# Tuning a nanobody against a TonB family protein

A histidine sits on one strand of our target, a TonB family protein from Hyphomicrobiales, in a site built from neighbouring strands and a helix. The binder is a 124-residue nanobody that reaches this site mainly through its CDR3 loop. Every structure and binding outcome here is computed from models, not measured.

Target sequence: MSGPASSAAIKFQQSLLRHVSRYQRYPNAARAMHLEGTVVTQFAMARDGTLLGVWVRTSSGQLLLDKAAIETVRRAQPLPPIPPELPDRLNIHLELEF

Starting nanobody: QVQLVESGGGSVQAGGSLRLSCAASGSTSSIRSMAWFRQAPGKGREGVAVISLIVLYADAVKGRFTISQDNAKNTLYLQMNSLKPEDTAMYYCAASPAYSLHGNRISSRAFDYWGQGTQVTVSS

Folding the sequences together gives this model.
């Protein structure tokens, strides 16, 4: 089970969230069709910031939005490095709202 | 697979305290995040507190509730102080094998395993 948050964990989470969010784009086709939804992505990453894999954990119900979520994480490579205080591999849920 | 069983619910007068427990069993070493959710009659299930890479609380409970865990007992706790009638709800324990990024909202969709819940009733 997870332990209490540390300063390194707080900083890393904030950095990762801020970093990935910079690459989020609402697809033009989805905007034209007024599609909205939430995608839960799951991705694995290594300490050096390498993306090891990404997939849709929970679909928005809209393929365009699901694909946009996956592409957001892929475009965000390289991810911020995992600090030494944390595990050298992380498996993360990221909720993206469109 | 992980099984979660909540306990410690009950009835208390406003201003009182309760401590909820959630015993985890099964593949507990795979758990990376745990959380408490609650659902009042006629309302949606809402996140109360999560332990993951960091600890987050819903605004409504900050300063009154404390989430904690005892890894030796595979047990998650929620200490609830200064209880209000608005805290009346069924409280659920949840767990996930992944760390979660929640921003300012705790999403139920990030959790794989759920308990059956324990009722908390706060009378005025």
């Amino acid at each position: 089970m997870s332990g209490p948050a540390s300063s390194a964990a707080i900083k890393f989470q904030q950095s990762l969230l801020r970093h990935v969010s910079r690459y989020q784009r609402y697809p033009n086709a989805a905007r034209a069709m007024h599609l909205e939804g939430t995608v839960v992505t799951q991705f694995a990453m290594a300490r050096d910031g390498t993306l090891l894999g990404v997939w849709v954990r929970t679909s928005s119900g809209q393929l365009l939005l699901d694909k946009a979520a996956i592409e957001t994480v892929r475009r965000a490579q390289p991810l911020p490095p995992i600090p030494p205080e944390l595990p050298d591999r992380l498996n993360i849920h990221l909720e993206l709202e469109f | 697979q992980v099984q979660l069983v909540e306990s410690g619910g009950g009835s208390v007068q406003a201003g009182g305290s309760l401590r909820l427990s959630c015993a985890a069993s099964g593949s507990t070493s795979s758990i990376r995040s745990m959380a408490w959710f609650r659902q009042a009659p006629g309302k949606g299930r809402e996140g109360v507190a999560v332990i993951s890479l960091i600890v987050l609380y819903a605004d409504a409970v900050k300063g009154r509730f404390t989430i904690s865990q005892d890894n030796a007992k595979n047990t998650l706790y929620l200490q609830m102080n200064s209880l209000k009638p608005e805290d009346t709800a069924m409280y659920y324990c949840a767990a996930s094998p992944a760390y979660s990024l929640h921003g300012n909202r705790i999403s139920s969709r990030a959790f794989d395993y759920w308990g059956q819940g324990t009722q908390v009733t706060v009378s005025s």

Numbering runs sequentially along each chain, not by an antibody scheme. Mutations are always in the nanobody, and each variant is built on and compared with the best design so far.

Variant 1. In CDR3, Ala110 makes a backbone hydrogen bond to the target's histidine, His93, and Asp112 forms a salt bridge with target Arg57. Does the nanobody attach better with leucine in place of Ala110 and tyrosine in place of Asp112? Prediction: yes, and both mutations carry forward. Leu110 lies against target Val40, His93 and Glu95, and Tyr112 against Arg57 and His93. The larger side chains may help by covering more of the strands, though this pair alone cannot show which matters.

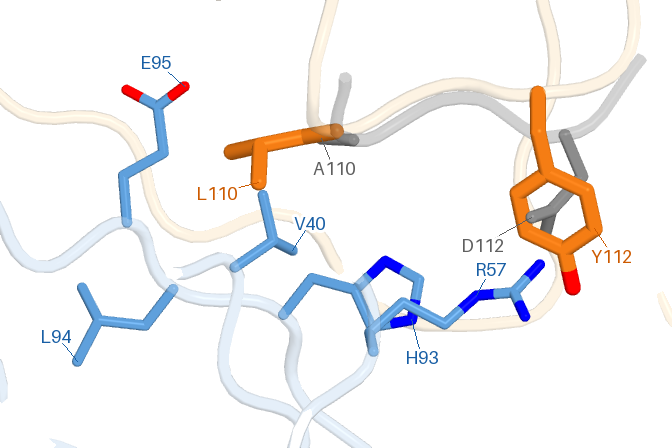
Leucine at 110 and tyrosine at 112 by target Val40, Arg57, His93, Leu94 and Glu95, with old side chains gray, new ones orange and target residues blue. These views use one predicted model apiece and draw its polar contacts as dashes; only those that persist from model to model count as bonds in the text.

Variant 2. Leu101 in CDR3 nestles among target Gln13, Leu16, Leu17, Ile92 and Leu94, and pairs backbones with His93. What happens with isoleucine in place of Leu101? Prediction: binding probably stays level, so leucine remains. Isoleucine keeps all those contacts, suggesting that this greasy patch between helix and strand accepts either shape.

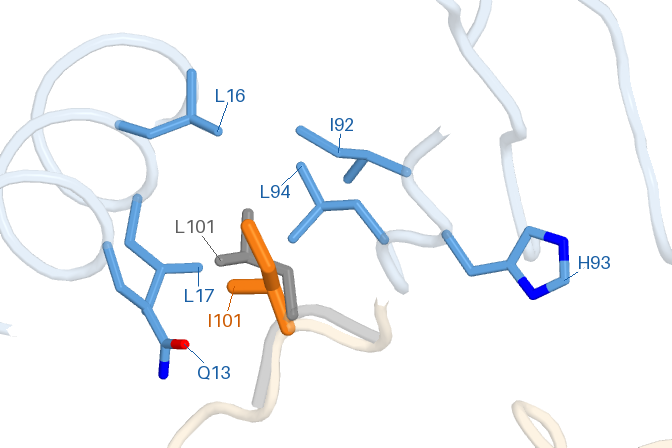
Isoleucine replacing Leu101, with target Gln13, Leu16, Leu17, Ile92, His93 and Leu94.

Variant 3. Ser100 in CDR3 only grazes target Gln13 and His93. Does arginine in place of Ser100 weaken or strengthen binding? Prediction: it weakens it greatly. The model finds no reliable docking arrangement. A long, charged side chain may not fit between the two nanobody residues that pair with the target's strand.

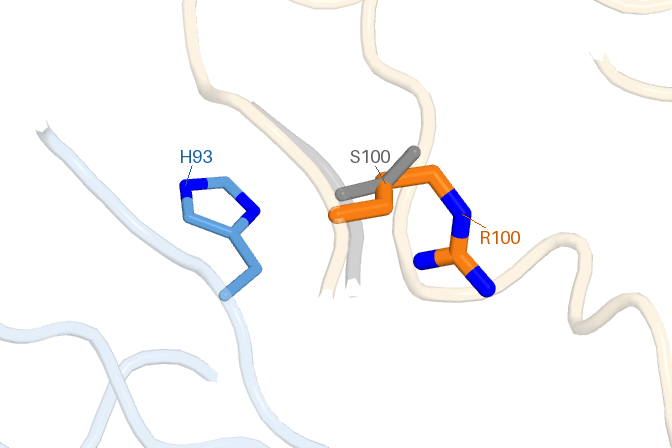
Arginine replacing Ser100, with target His93.

Variant 4. His102 in CDR3 hydrogen-bonds through its backbone to target Gln13. Is attachment better with isoleucine in place of His102? Prediction: yes, and the mutation is kept. The backbone bond survives, while the nanobody's Ser96 gains a hydrogen bond to His93 and its Arg109 leaves target Val40. These shifts do not clearly explain the gain.

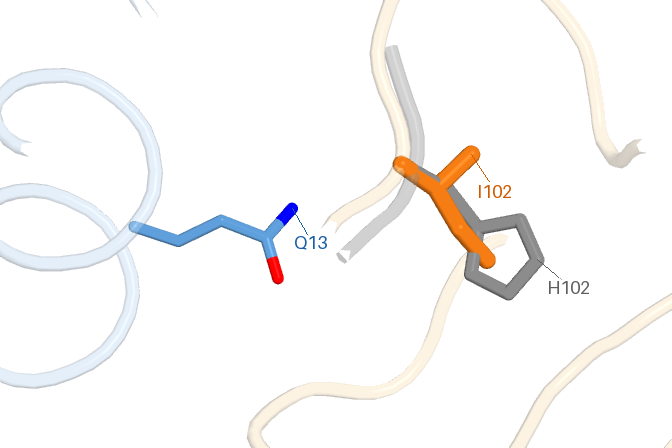
Isoleucine replacing His102, with target Gln13.

Variant 5. Tyr99 in CDR3 rests on target Leu90 and pairs backbones with Asn91 and His93, while Leu110 covers Val40 and His93. What follows from glutamine in place of Tyr99 and phenylalanine in place of Leu110? Prediction: binding probably deteriorates sharply. No dependable complex emerges. Losing the ring over Leu90 or crowding position 110 could each be responsible.

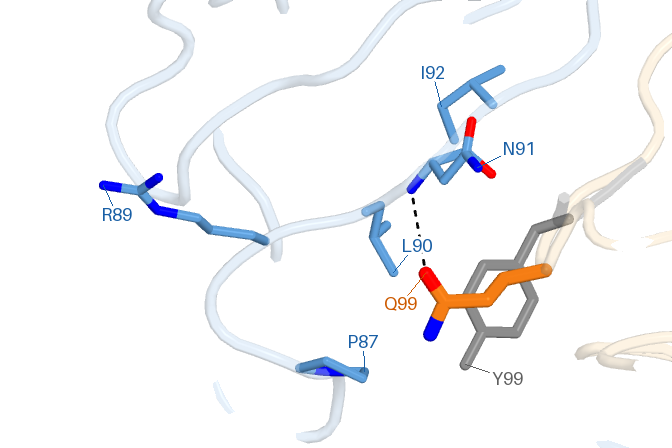
Glutamine replacing Tyr99, with target Pro87, Arg89, Leu90, Asn91 and Ile92.

Variant 6. Val55 in CDR2 just brushes target Ala5. Does threonine in place of Val55 weaken or strengthen binding? Prediction: neither, so valine stays. Threonine makes the same faint contact, and its hydroxyl apparently matters little at this fringe of the site.

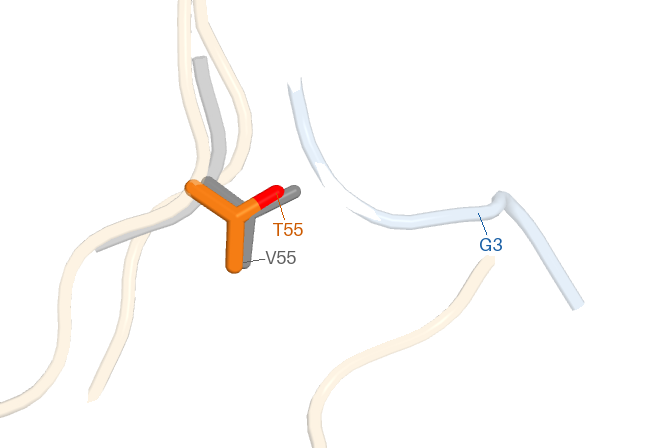
Threonine replacing Val55, with target Gly3.

Variant 7. Tyr112 leans on target Arg57 and His93. Does the nanobody hold on better with the original aspartate in place of Tyr112? Prediction: no, about as before, and tyrosine stays. The salt bridge to Arg57 returns, and Leu110 gains a backbone hydrogen bond to His93. Since the reversal costs nothing evident, Leu110 likely supplied most of the first variant's gain.

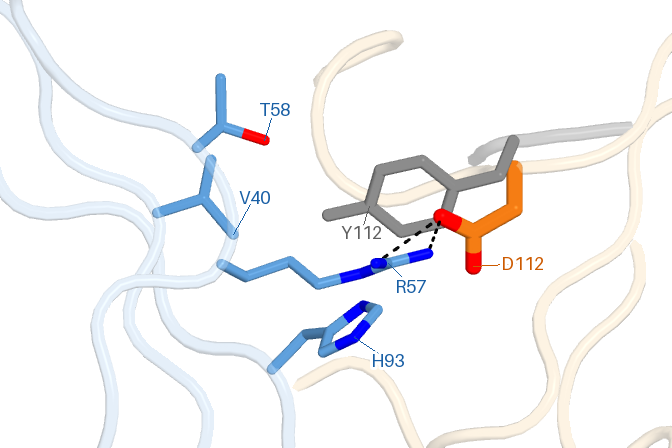
Aspartate replacing Tyr112, with target Val40, Arg57, Thr58 and His93.

Variant 8. Pro97 in CDR3 skims target Arg57 and Asn91, and Tyr112 still meets Arg57 and His93. What happens with isoleucine in place of Pro97 and valine in place of Tyr112? Prediction: binding probably holds level, and neither mutation is kept. Ile97 finds no lasting partner, Val112 hardly reaches Arg57, and Leu110 again bonds to His93. Both positions seem forgiving.

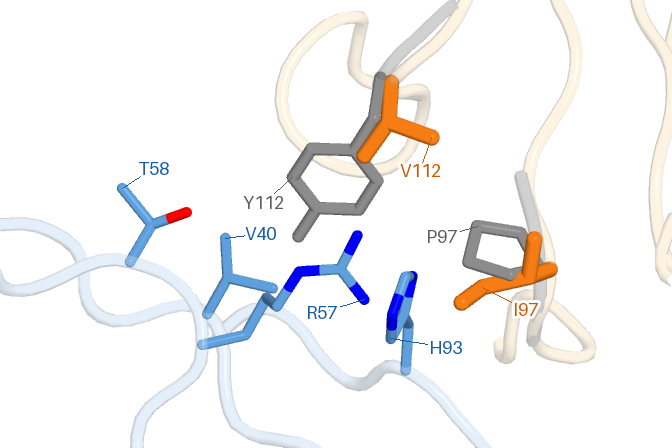
Valine at 112 and isoleucine at 97, with target Val40, Arg57, Thr58 and His93.

Variant 9. Ile54 in CDR2 sits against target Ala5, Ala9, Ile10 and Gln13, while Ser100 lightly touches Gln13 and His93. Do asparagine in place of Ile54 and tyrosine in place of Ser100 weaken or strengthen binding? Prediction: they weaken it greatly. The model cannot place the nanobody with confidence. Bulk at 100 would echo the arginine result, but a polar amide against the largely nonpolar helix face may also hurt.

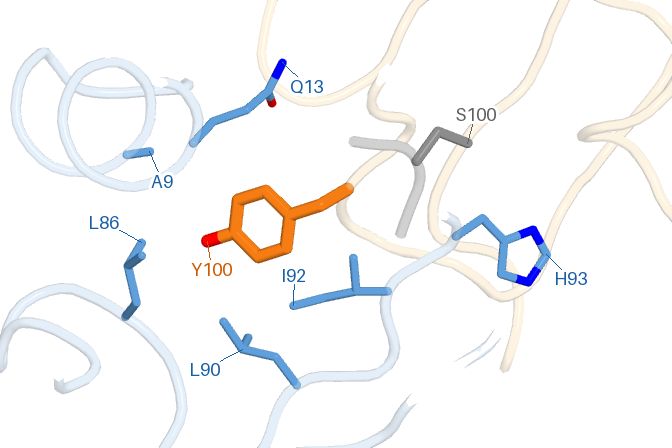
Tyrosine replacing Ser100, with target Ala9, Gln13, Leu86, Leu90, Ile92 and His93.

Variant 10. Ile54 has the same four target partners. Is attachment better with valine in place of Ile54? Prediction: no, much the same, so isoleucine remains. Valine reaches all four, suggesting that a slightly smaller hydrophobic side chain suffices.

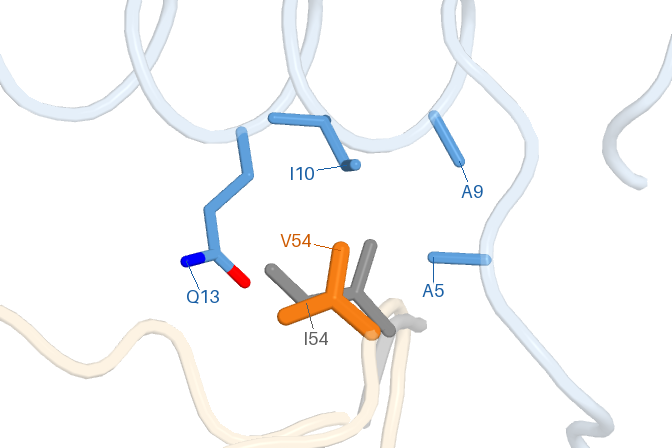
Valine replacing Ile54, with target Ala5, Ala9, Ile10 and Gln13.

Variant 11. Ala98 in CDR3 lies along target Asn91, Ile92 and His93. How does binding respond to tyrosine in place of Ala98? Prediction: it probably deteriorates. The ring reaches target Gln42 and Arg57, but contact with Ile92 disappears, as does the bond from the nanobody's Ser96 to His93. The extra bulk may disturb the loop's close fit to the strand.

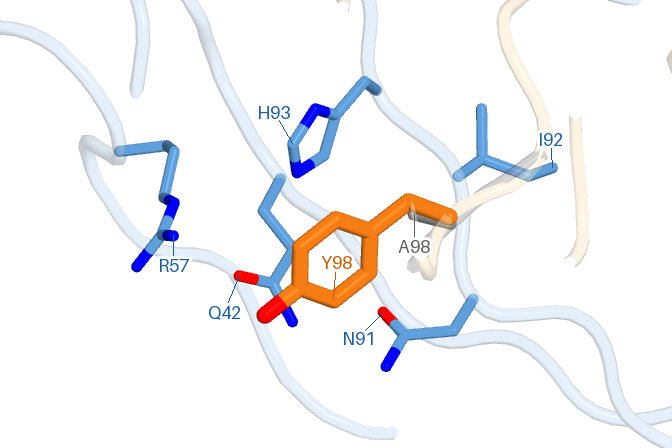
Tyrosine replacing Ala98, with target Gln42, Arg57, Asn91, Ile92 and His93.

Variant 12. Arg109 in CDR3 rests against target Thr38. Does proline in place of Arg109 weaken or strengthen binding? Prediction: it weakens it. Proline makes only glancing contact with target Val40, Thr58 and Glu95. It lacks arginine's reach and positive charge near that glutamate, and it restricts the backbone, any of which could matter.

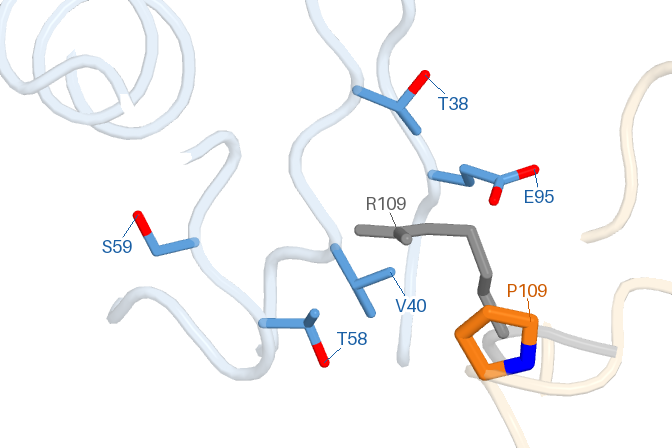
Proline replacing Arg109, with target Thr38, Val40, Thr58, Ser59 and Glu95.

Variant 13. Tyr99 still covers target Leu90 and pairs with the strand, and Leu110 meets Val40 and His93. Does the nanobody attach better with isoleucine in place of Tyr99 and phenylalanine in place of Leu110? Prediction: no, far less well. The docking is too uncertain to read. Phe110 is the common suspect here and in variant 5, but both also remove Tyr99, so the cause remains open.

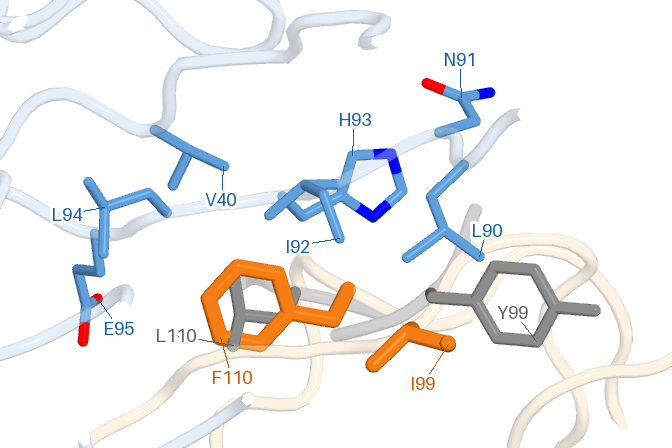
Isoleucine at 99 and phenylalanine at 110, with target Val40, Leu90, Asn91, Ile92, His93, Leu94 and Glu95.

Variant 14. Leu56 in CDR2 scarcely reaches target Gln13. What happens with glutamine in place of Leu56? Prediction: binding probably improves, and the mutation carries forward. Gln56 hydrogen-bonds to Gln13, plausibly because two amides complement each other as leucine and an amide cannot. The nanobody's Ser107, Arg109 and Leu110 also gain contact with target Glu95, Val40 and Leu94, respectively.

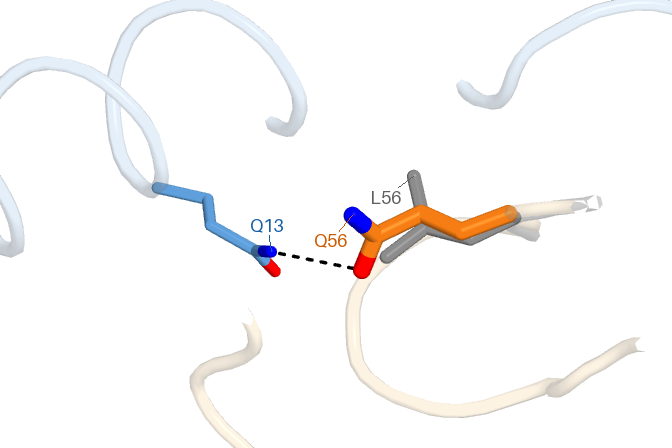
Glutamine replacing Leu56, with target Gln13.

Variant 15. Ser100 now hydrogen-bonds to target His93. Does alanine in place of Ser100 weaken or strengthen binding? Prediction: it strengthens it, and alanine is kept. Ala100 only brushes His93, and the nanobody's Leu101, Ser107 and Arg109 each lose an interaction, so the contacts do not explain the gain. Together with the arginine and tyrosine variants, it suggests that smallness counts for more here than a hydroxyl.

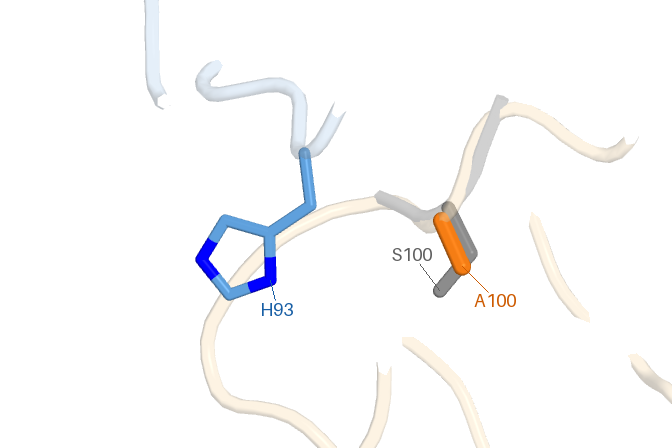
Alanine replacing Ser100, with target His93.

Variant 16. Leu101 sits among target Gln13, Leu16, Leu17 and Ile92 and pairs backbones with His93. Is attachment better with tyrosine in place of Leu101? Prediction: no, it is much poorer. No trustworthy bound structure results. A patch that accepts leucine or isoleucine may be too tight for a ring with a polar tip.

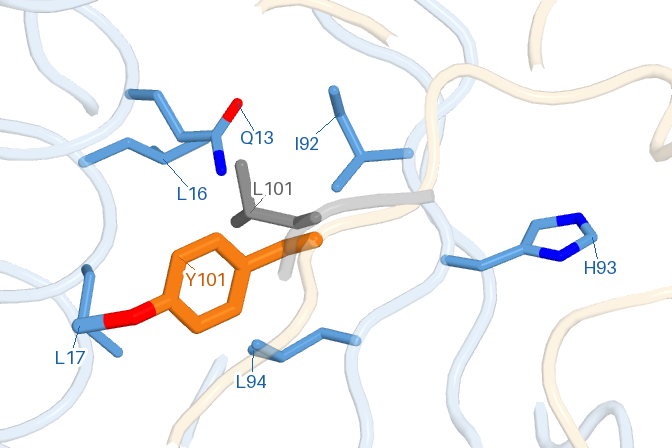
Tyrosine replacing Leu101, with target Gln13, Leu16, Leu17, Ile92, His93 and Leu94.

Variant 17. Ile54 now contacts target Ala9, Ile10 and Gln13. What does valine in place of Ile54 do in this updated design? Prediction: binding probably stays level, so isoleucine remains. Valine trades Gln13 for Ala5, and the helix again seems to accept either residue.

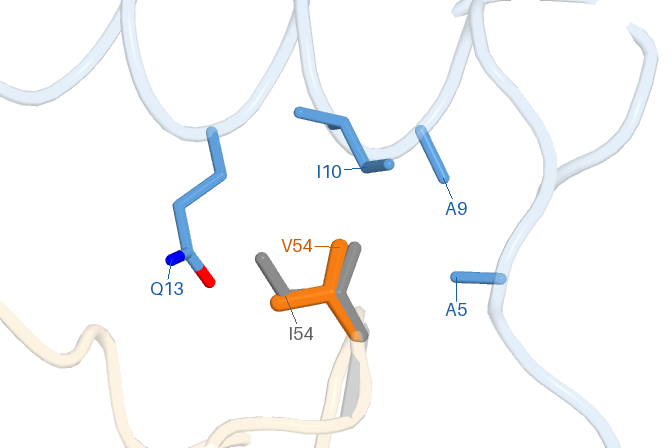
Valine replacing Ile54 in the updated design, with target Ala5, Ala9, Ile10 and Gln13.

The best design overall is variant 15, carrying Gln56, Ala100, Ile102, Leu110 and Tyr112. It is predicted to bind far better than the starting nanobody, and its interface is modelled with confidence.

Final nanobody: QVQLVESGGGSVQAGGSLRLSCAASGSTSSIRSMAWFRQAPGKGREGVAVISLIVQYADAVKGRFTISQDNAKNTLYLQMNSLKPEDTAMYYCAASPAYALIGNRISSRLFYYWGQGTQVTVSS

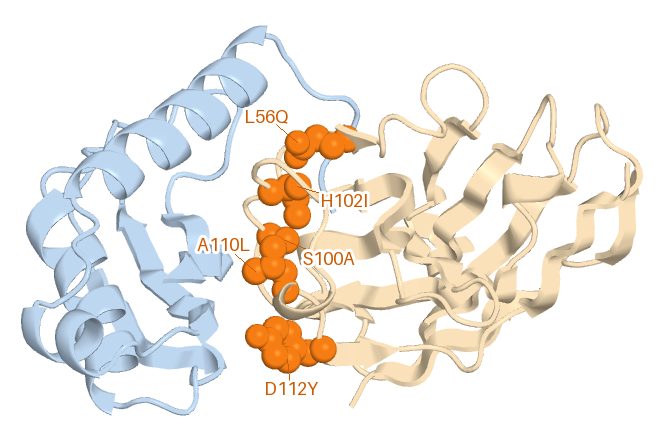
The whole final complex, with the target pale blue, the nanobody pale orange and side chains that differ from the start as orange spheres.

So what does this target want? The predictions favor a CDR3 that runs along the His93 strand, with nanobody Tyr99 and Leu101 pairing backbone to backbone. They favor alanine at 98 and 100, leucine or isoleucine at 101 against target Leu16, Leu17 and Ile92, and isoleucine over histidine at 102. Leucine suits 110, over target Val40 and His93. Arginine is worth keeping at 109, where it ends up forming a salt bridge with target Glu95, as does nanobody Arg105.

Along the helix, the models favor isoleucine or valine at nanobody position 54 and glutamine at 56 to meet target Gln13. Positions 55, 97 and 112 tolerate the changes tried. The predictions argue against bulky side chains at 98 and 100, tyrosine at 101, proline at 109, and replacing Tyr99 while putting phenylalanine at 110.